Engineer: The target is a YCII-related domain-containing protein, possibly just one domain of it, and the binder is a 91-residue minibinder.

Target sequence: MEFDRFSVALLVLRDDAPELDEQAAGELQDAHMAHLASMHVSGAAVAGGPLRHGTFRGLTILTVDPDEARRLAEADPAVQAGRFRVEILPWMVPGGAMSFSNTFFPRSRADVS

Starting binder: GVRIDIFTRENGKLEYEEREFDSDNPKAIIAKAEEIMDEVLAKKGKDINAFVPVRPSDEDGPPELMYQYSAKQGEYVLNLSEEFLEKLKKQ

What does the site look like?

Analyst: It is mostly helical. The target offers nonpolar surface at Leu28, Ala31, Pro77 and Ala81, acidic side chains at Glu27 and Asp30, and loops carrying Pro18, Leu20 and Arg107. The binder covers it mainly with its strands. All structures and binding effects here are computed, not measured.

Engineer: The starting binder is our first parent sequence. What happens to binding if we introduce Leu14Ile?

Analyst: Predicted binding drops sharply. Like leucine, isoleucine on the binder's second strand rests against the target's Pro18, Leu20 and Ala81. However, binder Phe51 trades target Gln80 and Ala81 for Ala31, and binder Met66 reaches target Ala34. Branching closer to the backbone may shift how the sheet sits, though the local contacts don't explain so large a loss.

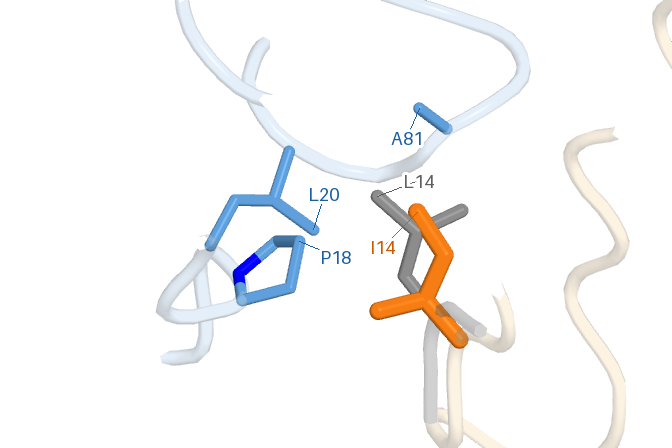
Leu14Ile beside target Pro18, Leu20 and Ala81, with the old side chain gray, the new one orange and target residues blue. The close-ups each come from a single predicted structure, whose polar contacts are dashed; the description keeps to bonds found in a majority of the models.

Engineer: What does Arg3Glu/Pro62Gly/Gln68Lys do to affinity?

Analyst: It greatly reduces predicted affinity, and no reliable binding arrangement emerges. In the parent sequence, Arg3 forms a salt bridge with target Glu27, Pro62 lies against target Arg107 and Ser108, and Gln68 hydrogen-bonds to the backbone of target Ala75. Charge reversal and a looser loop are plausible costs, but their effects can't be separated.

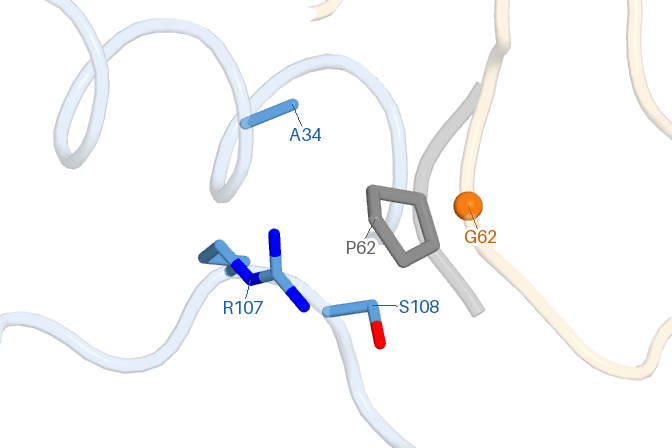
Pro62Gly, overlaid on the parent's pose, with target Ala34, Arg107 and Ser108.

Engineer: Would Glu18Lys hurt the binder's grip?

Analyst: No, predicted binding holds steady. The binder's Glu18 hydrogen-bonds to target Gln23, whereas lysine only grazes it. That bond seems dispensable, perhaps because water can replace it. The parent sequence stays.

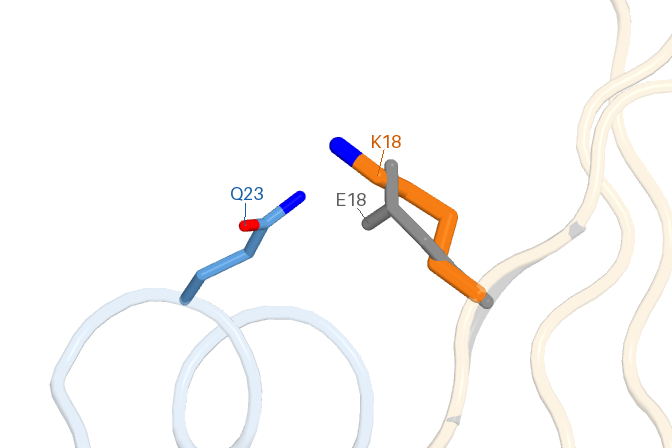
Glu18Lys beside target Gln23.

Engineer: Does the Val40Ile variant hold on as well as before?

Analyst: Yes, about as well in the prediction. This position is in the binder's first helix, and neither side chain makes lasting contact with the target.

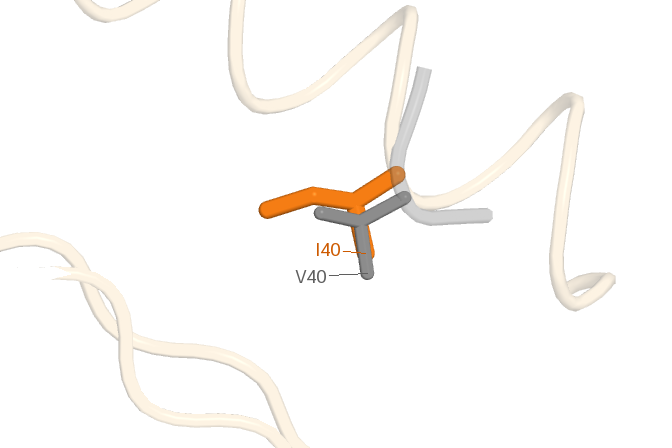
Val40Ile, with no target residue close enough to draw.

Engineer: Does Asp5Ser do anything to binding?

Analyst: Yes, it strengthens predicted binding. Asp5, on the binder's first strand, presses a negative charge against the target's negative Glu27. Serine keeps the contact without the charge, so relief of repulsion is the likely reason. This variant becomes the parent sequence.

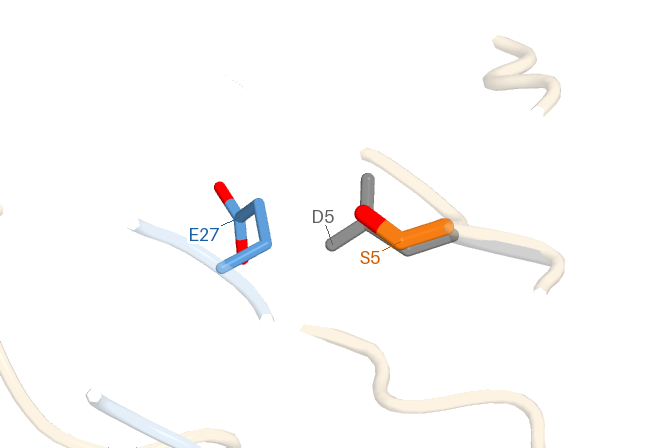
Asp5Ser beside target Glu27.

Engineer: What would you expect from Asp60Lys?

Analyst: Essentially no change in predicted binding. Both side chains merely brush target Ala110 from a binder loop, so the reversed charge probably faces mostly water.

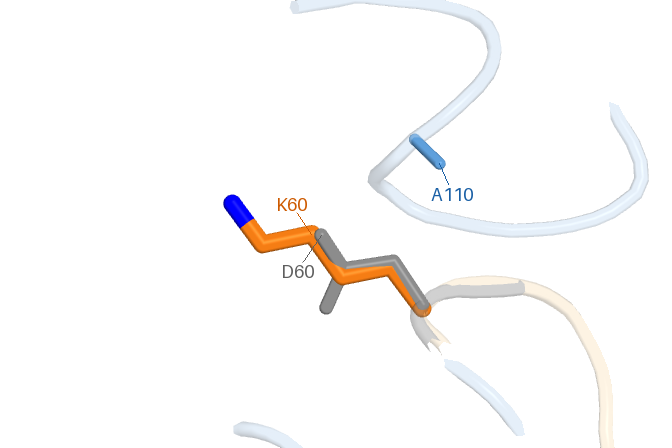
Asp60Lys near target Ala110.

Engineer: What happens if we introduce Val77Thr?

Analyst: Predicted binding stays put. Neither residue, on the binder's fifth strand, steadily touches the target. Elsewhere, a hydrogen bond that the current parent makes from Ser70 to target Gln80 disappears without evident cost. The parent sequence is unchanged.

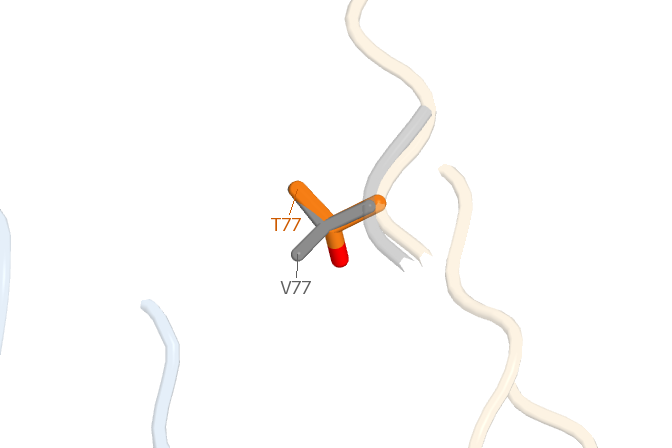
Val77Thr, with no target residue within drawing range.

Engineer: What does Asp60Ser do to affinity?

Analyst: It leaves predicted affinity about the same. Serine skims target Ala110 just as aspartate does. With negative, positive and neutral side chains faring alike, this loop position seems indifferent to charge.

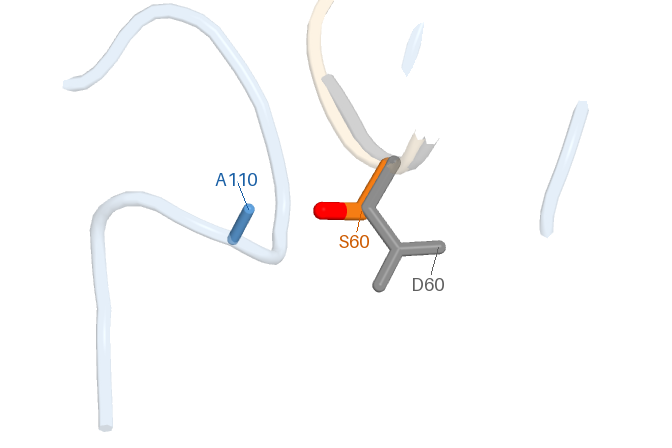
Asp60Ser near target Ala110.

Engineer: Would Leu14Lys/Gln68Asn/Ser81Arg hurt the grip?

Analyst: Yes, predicted binding is far weaker, and the complex has no trustworthy arrangement. Lysine puts a charge where leucine meets the target's nonpolar Pro18, Leu20 and Ala81. Asparagine may be too short to reach target Ala75, and arginine replaces a serine near target Arg107, risking repulsion. Any of these could contribute.

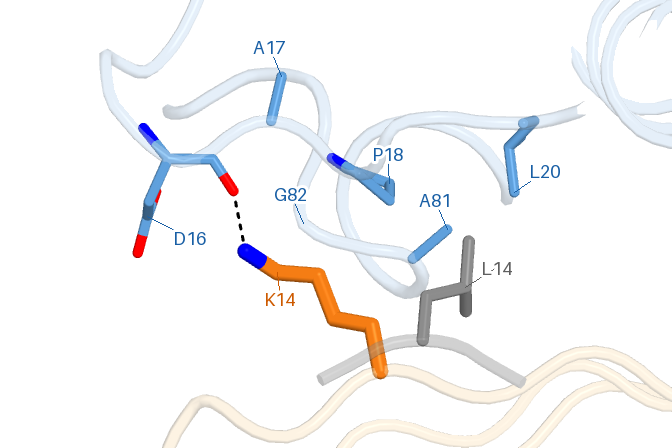
Leu14Lys among target Asp16, Ala17, Pro18, Leu20, Ala81 and Gly82.

Engineer: Does Gly61Ile/Ser70Lys/Gln73Trp hold on as well as the parent sequence?

Analyst: No, it is predicted to hold far less well, with no dependable placement on the target. The parent's Ser70 hydrogen-bonds to target Gln80, while its loop residues Gly61 and Gln73 only skirt the surface. Every replacement is bulkier, so crowding or loop strain is possible, but the contacts can't settle it.

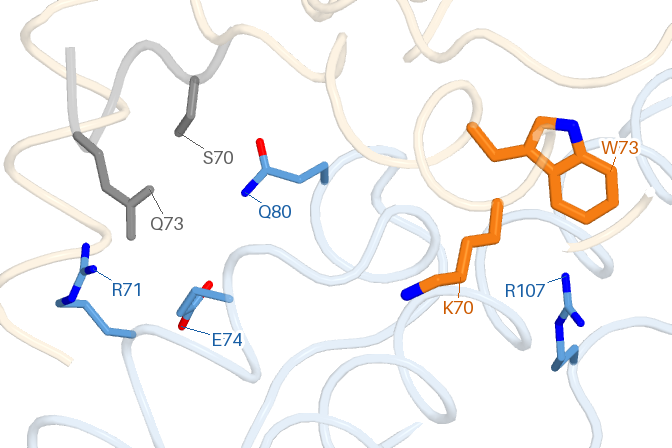
Ser70Lys and Gln73Trp, overlaid on the parent's pose, with target Arg71, Glu74, Gln80 and Arg107.

Engineer: Does Pro53Asn/Asp60Asn/Ser70Arg do anything to binding?

Analyst: Yes, it weakens predicted binding. Pro53, on the binder's third strand, sits against target Ala31, which asparagine hardly reaches. Arg70 lies along target Ala75 and Gln80 but lacks serine's hydrogen bond, and binder Phe51 loses target Leu28. Asn60 stays peripheral, and that position tolerates other mutations, so I suspect the other two.

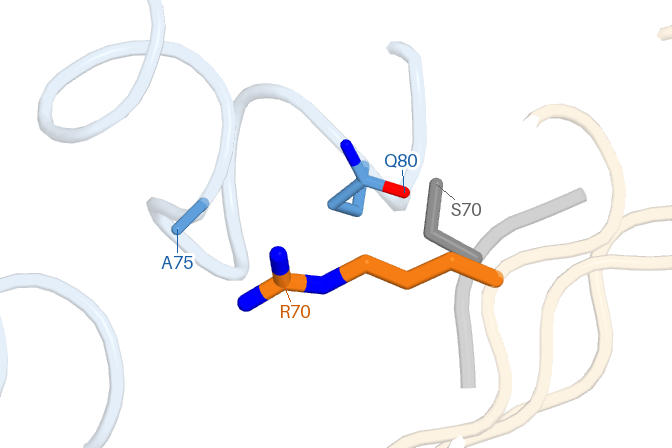
Ser70Arg beside target Ala75 and Gln80.

Engineer: What would you expect from Arg3Lys/Tyr16Leu/Ser81Tyr?

Analyst: Weaker binding, according to the prediction. Lys3 keeps the salt bridge to target Glu27, and Tyr81 gains contact with target Ala34 and Ser38. But the binder's Tyr16 spans target Gln23, Ala24 and Glu27, while leucine reaches only Ala24, a contact that binder Phe7 now loses. Reduced coverage of that helix may outweigh the gain, though no mutation is isolated.

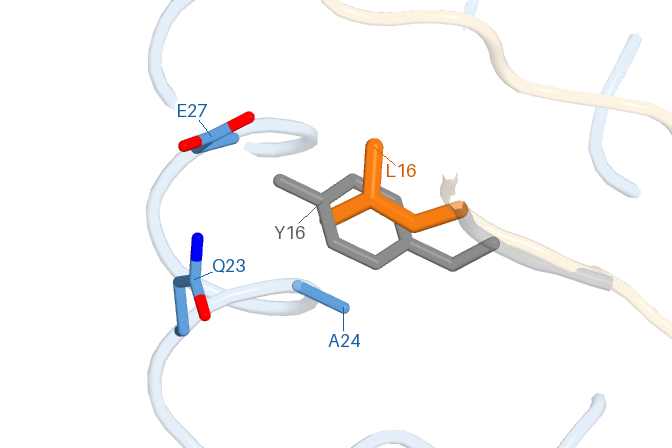
Tyr16Leu beside target Gln23, Ala24 and Glu27.

Engineer: What happens if we introduce Asn49Asp/Pro53Leu/Arg55Thr?

Analyst: Predicted binding falls steeply. All three lie on the binder's third strand. Leu53 still meets target Ala31, but Asp49 loses asparagine's hydrogen bonds to the backbone and side chain of target Gln80. Thr55 gives up arginine's salt bridges to target Glu27 and Asp30. Those lost polar anchors are the likeliest explanation, in unknown shares.

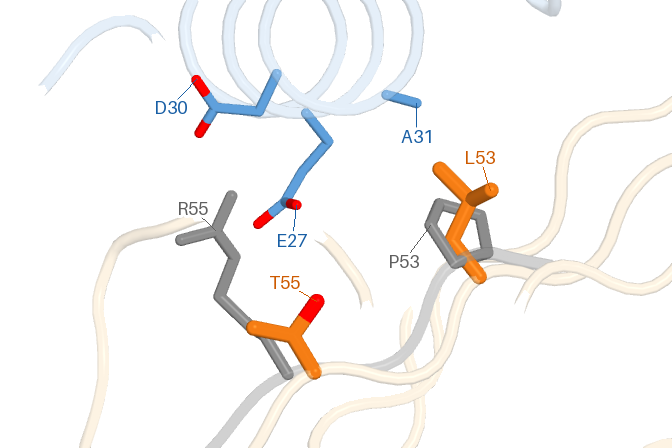
Arg55Thr and Pro53Leu with target Glu27, Asp30 and Ala31.

Engineer: What does Glu75Asp do to affinity?

Analyst: Predicted affinity is essentially unchanged. The mutation shortens a side chain on the binder's fifth strand and keeps its charge, and neither version has a stable target contact.

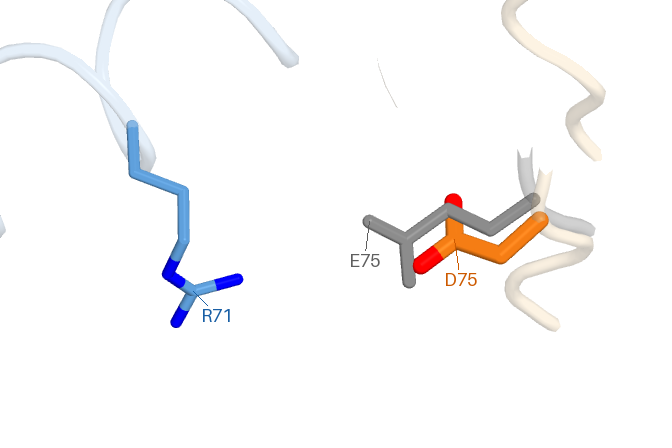
Glu75Asp, with target Arg71.

Engineer: Would Phe7Tyr/Tyr16Arg/Glu75Met hurt the grip?

Analyst: Yes, it is predicted to weaken it. The binder's Phe7 covers target Ala24, Glu27 and Leu28, whereas tyrosine hydrogen-bonds to Glu27 and leaves the other two. Arg16 keeps target Ala24 and forms a salt bridge with Glu27, but loses Gln23. Met75 only grazes target Arg71. Binder Leu14 and Pro53 also lose target Leu20 and Ala31, respectively. The new polar bonds apparently don't repay the lost packing.

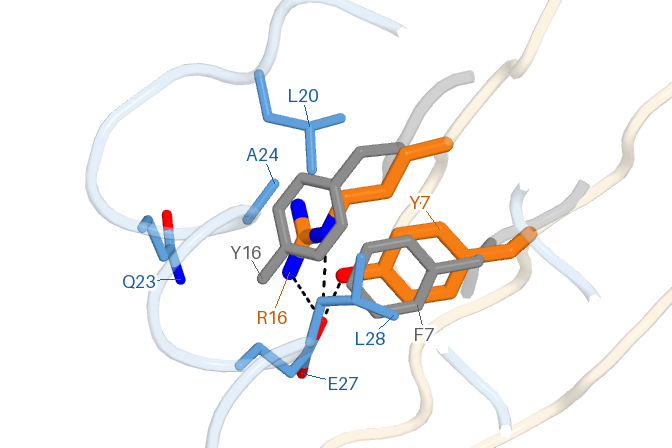
Phe7Tyr and Tyr16Arg with target Leu20, Gln23, Ala24, Glu27 and Leu28.

Engineer: Does Gln73Ala hold on as well as the parent sequence?

Analyst: Yes, about as well by prediction. Glutamine in this binder loop only brushes target Arg71 and Glu74, so losing that touch probably costs little.

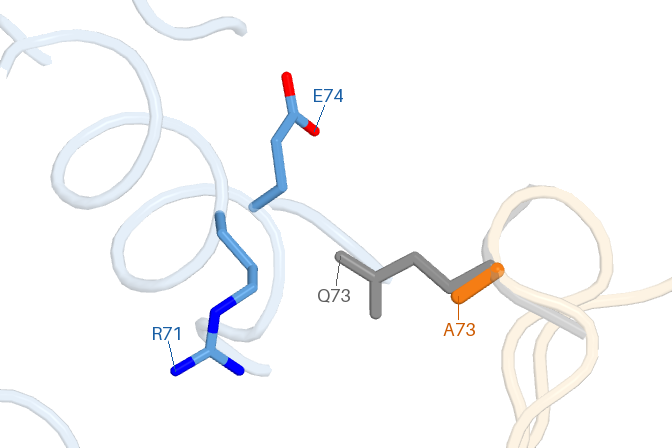
Gln73Ala near target Arg71 and Glu74.

Engineer: Does Phe51Ile/Met66Ile/Val77Thr do anything to binding?

Analyst: Yes, it strengthens predicted binding. Ile51, on the third strand, keeps target Pro77, Gln80 and Ala81 while giving up Leu28. Ile66, on the fourth, keeps target Ala31 and Pro77. Thr77 makes no lasting contact, but binder Asn79 gains a hydrogen bond to target Ser38. Isoleucine suits strands, and these compact side chains may let the sheet settle more snugly. Val77Thr alone is neutral, which points toward the isoleucines without distinguishing between them. All three mutations enter the parent sequence.

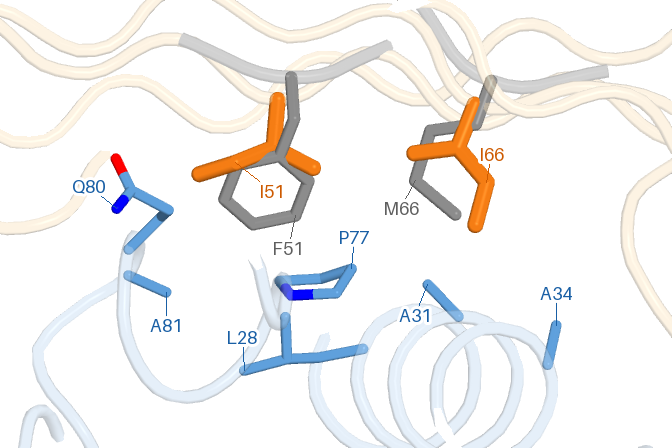
Phe51Ile and Met66Ile with target Leu28, Ala31, Ala34, Pro77, Gln80 and Ala81.

Engineer: What would you expect from Arg9Tyr?

Analyst: Little or no change in predicted binding. Tyrosine on the first strand removes a positive charge near target Arg14, keeps target Ala81 and Gly82, and adds Pro18. Meanwhile binder Tyr16 loses target Gln23, so the effects may cancel. The parent keeps Arg9.

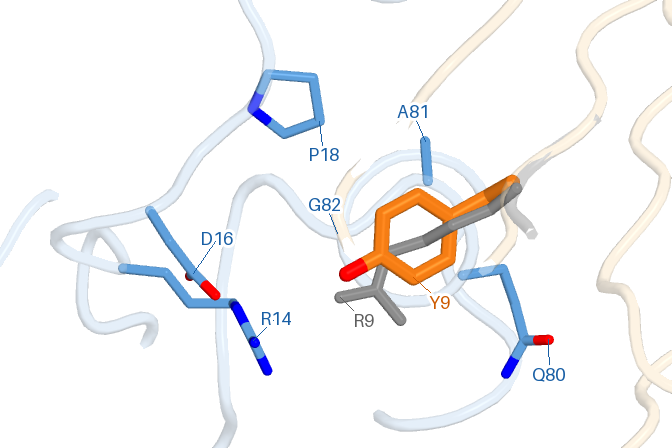
Arg9Tyr with target Arg14, Asp16, Pro18, Gln80, Ala81 and Gly82.

Engineer: What happens if we introduce Pro62Asn?

Analyst: Predicted binding stays level. Proline in this binder loop rests against target Arg107 and Ser108. Asparagine still leans on Arg107 and hydrogen-bonds to Ser108, apparently an even trade, so Pro62 remains.

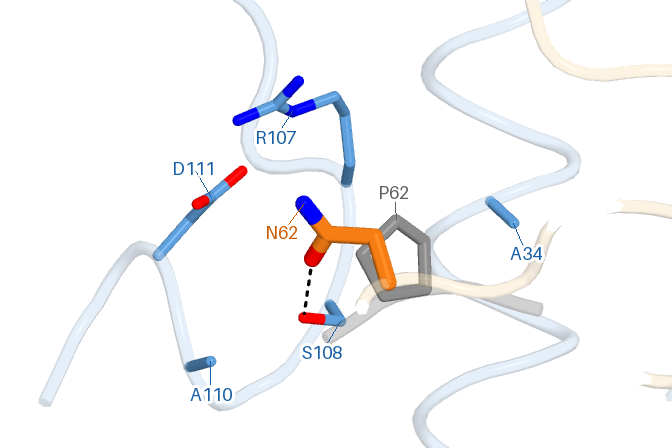
Pro62Asn with target Ala34, Arg107, Ser108, Ala110 and Asp111.

Engineer: Which design comes out best overall?

Analyst: The one carrying Asp5Ser/Phe51Ile/Met66Ile/Val77Thr. It is predicted to bind far better than the starting binder, with a confidently modelled interface.

Its sequence: GVRISIFTRENGKLEYEEREFDSDNPKAIIAKAEEIMDEVLAKKGKDINAIVPVRPSDEDGPPELIYQYSAKQGEYTLNLSEEFLEKLKKQ

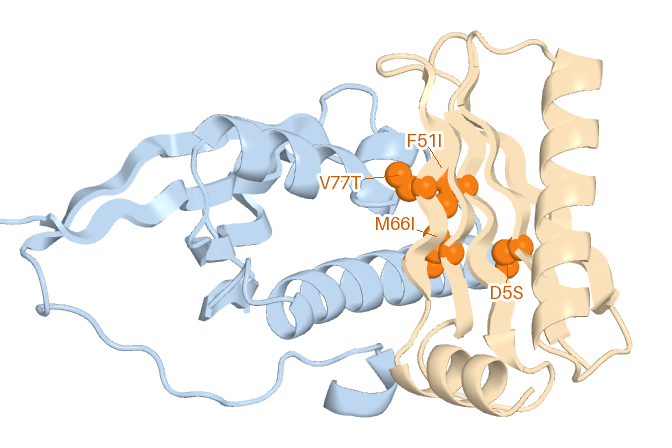
The final complex, with the target pale blue, the binder pale orange and side chains that differ from the start as orange spheres.

Engineer: So what does this target want from a binder?

Analyst: The predictions favor a closely fitted nonpolar face. That means binder Leu14 against target Pro18, Leu20 and Ala81, and isoleucines at binder positions 51 and 66 around target Pro77, with Pro53 on target Ala31. They also favor the binder's aromatic Phe7 and Tyr16 over the target helix bearing Ala24.

Around that face, they favor neutral serine at binder position 5 near target Glu27, Arg55 pairing with target Glu27 and Asp30, and Asn49 hydrogen-bonding to target Gln80. Binder Gln68 and Glu83 add links to the target's Ala75 backbone and Arg107. Support for keeping Phe7, Tyr16, Asn49, Pro53, Arg55 and Gln68 comes from combined mutations, so it is less certain, and Glu83 is never varied.

Binder positions 9, 18, 40, 60, 62, 73, 75 and 77 each tolerate at least one substitution. The predictions argue against an acidic side chain facing target Glu27, against even the modest change to isoleucine at binder position 14, and, more tentatively, against trading nonpolar packing for extra polar bonds.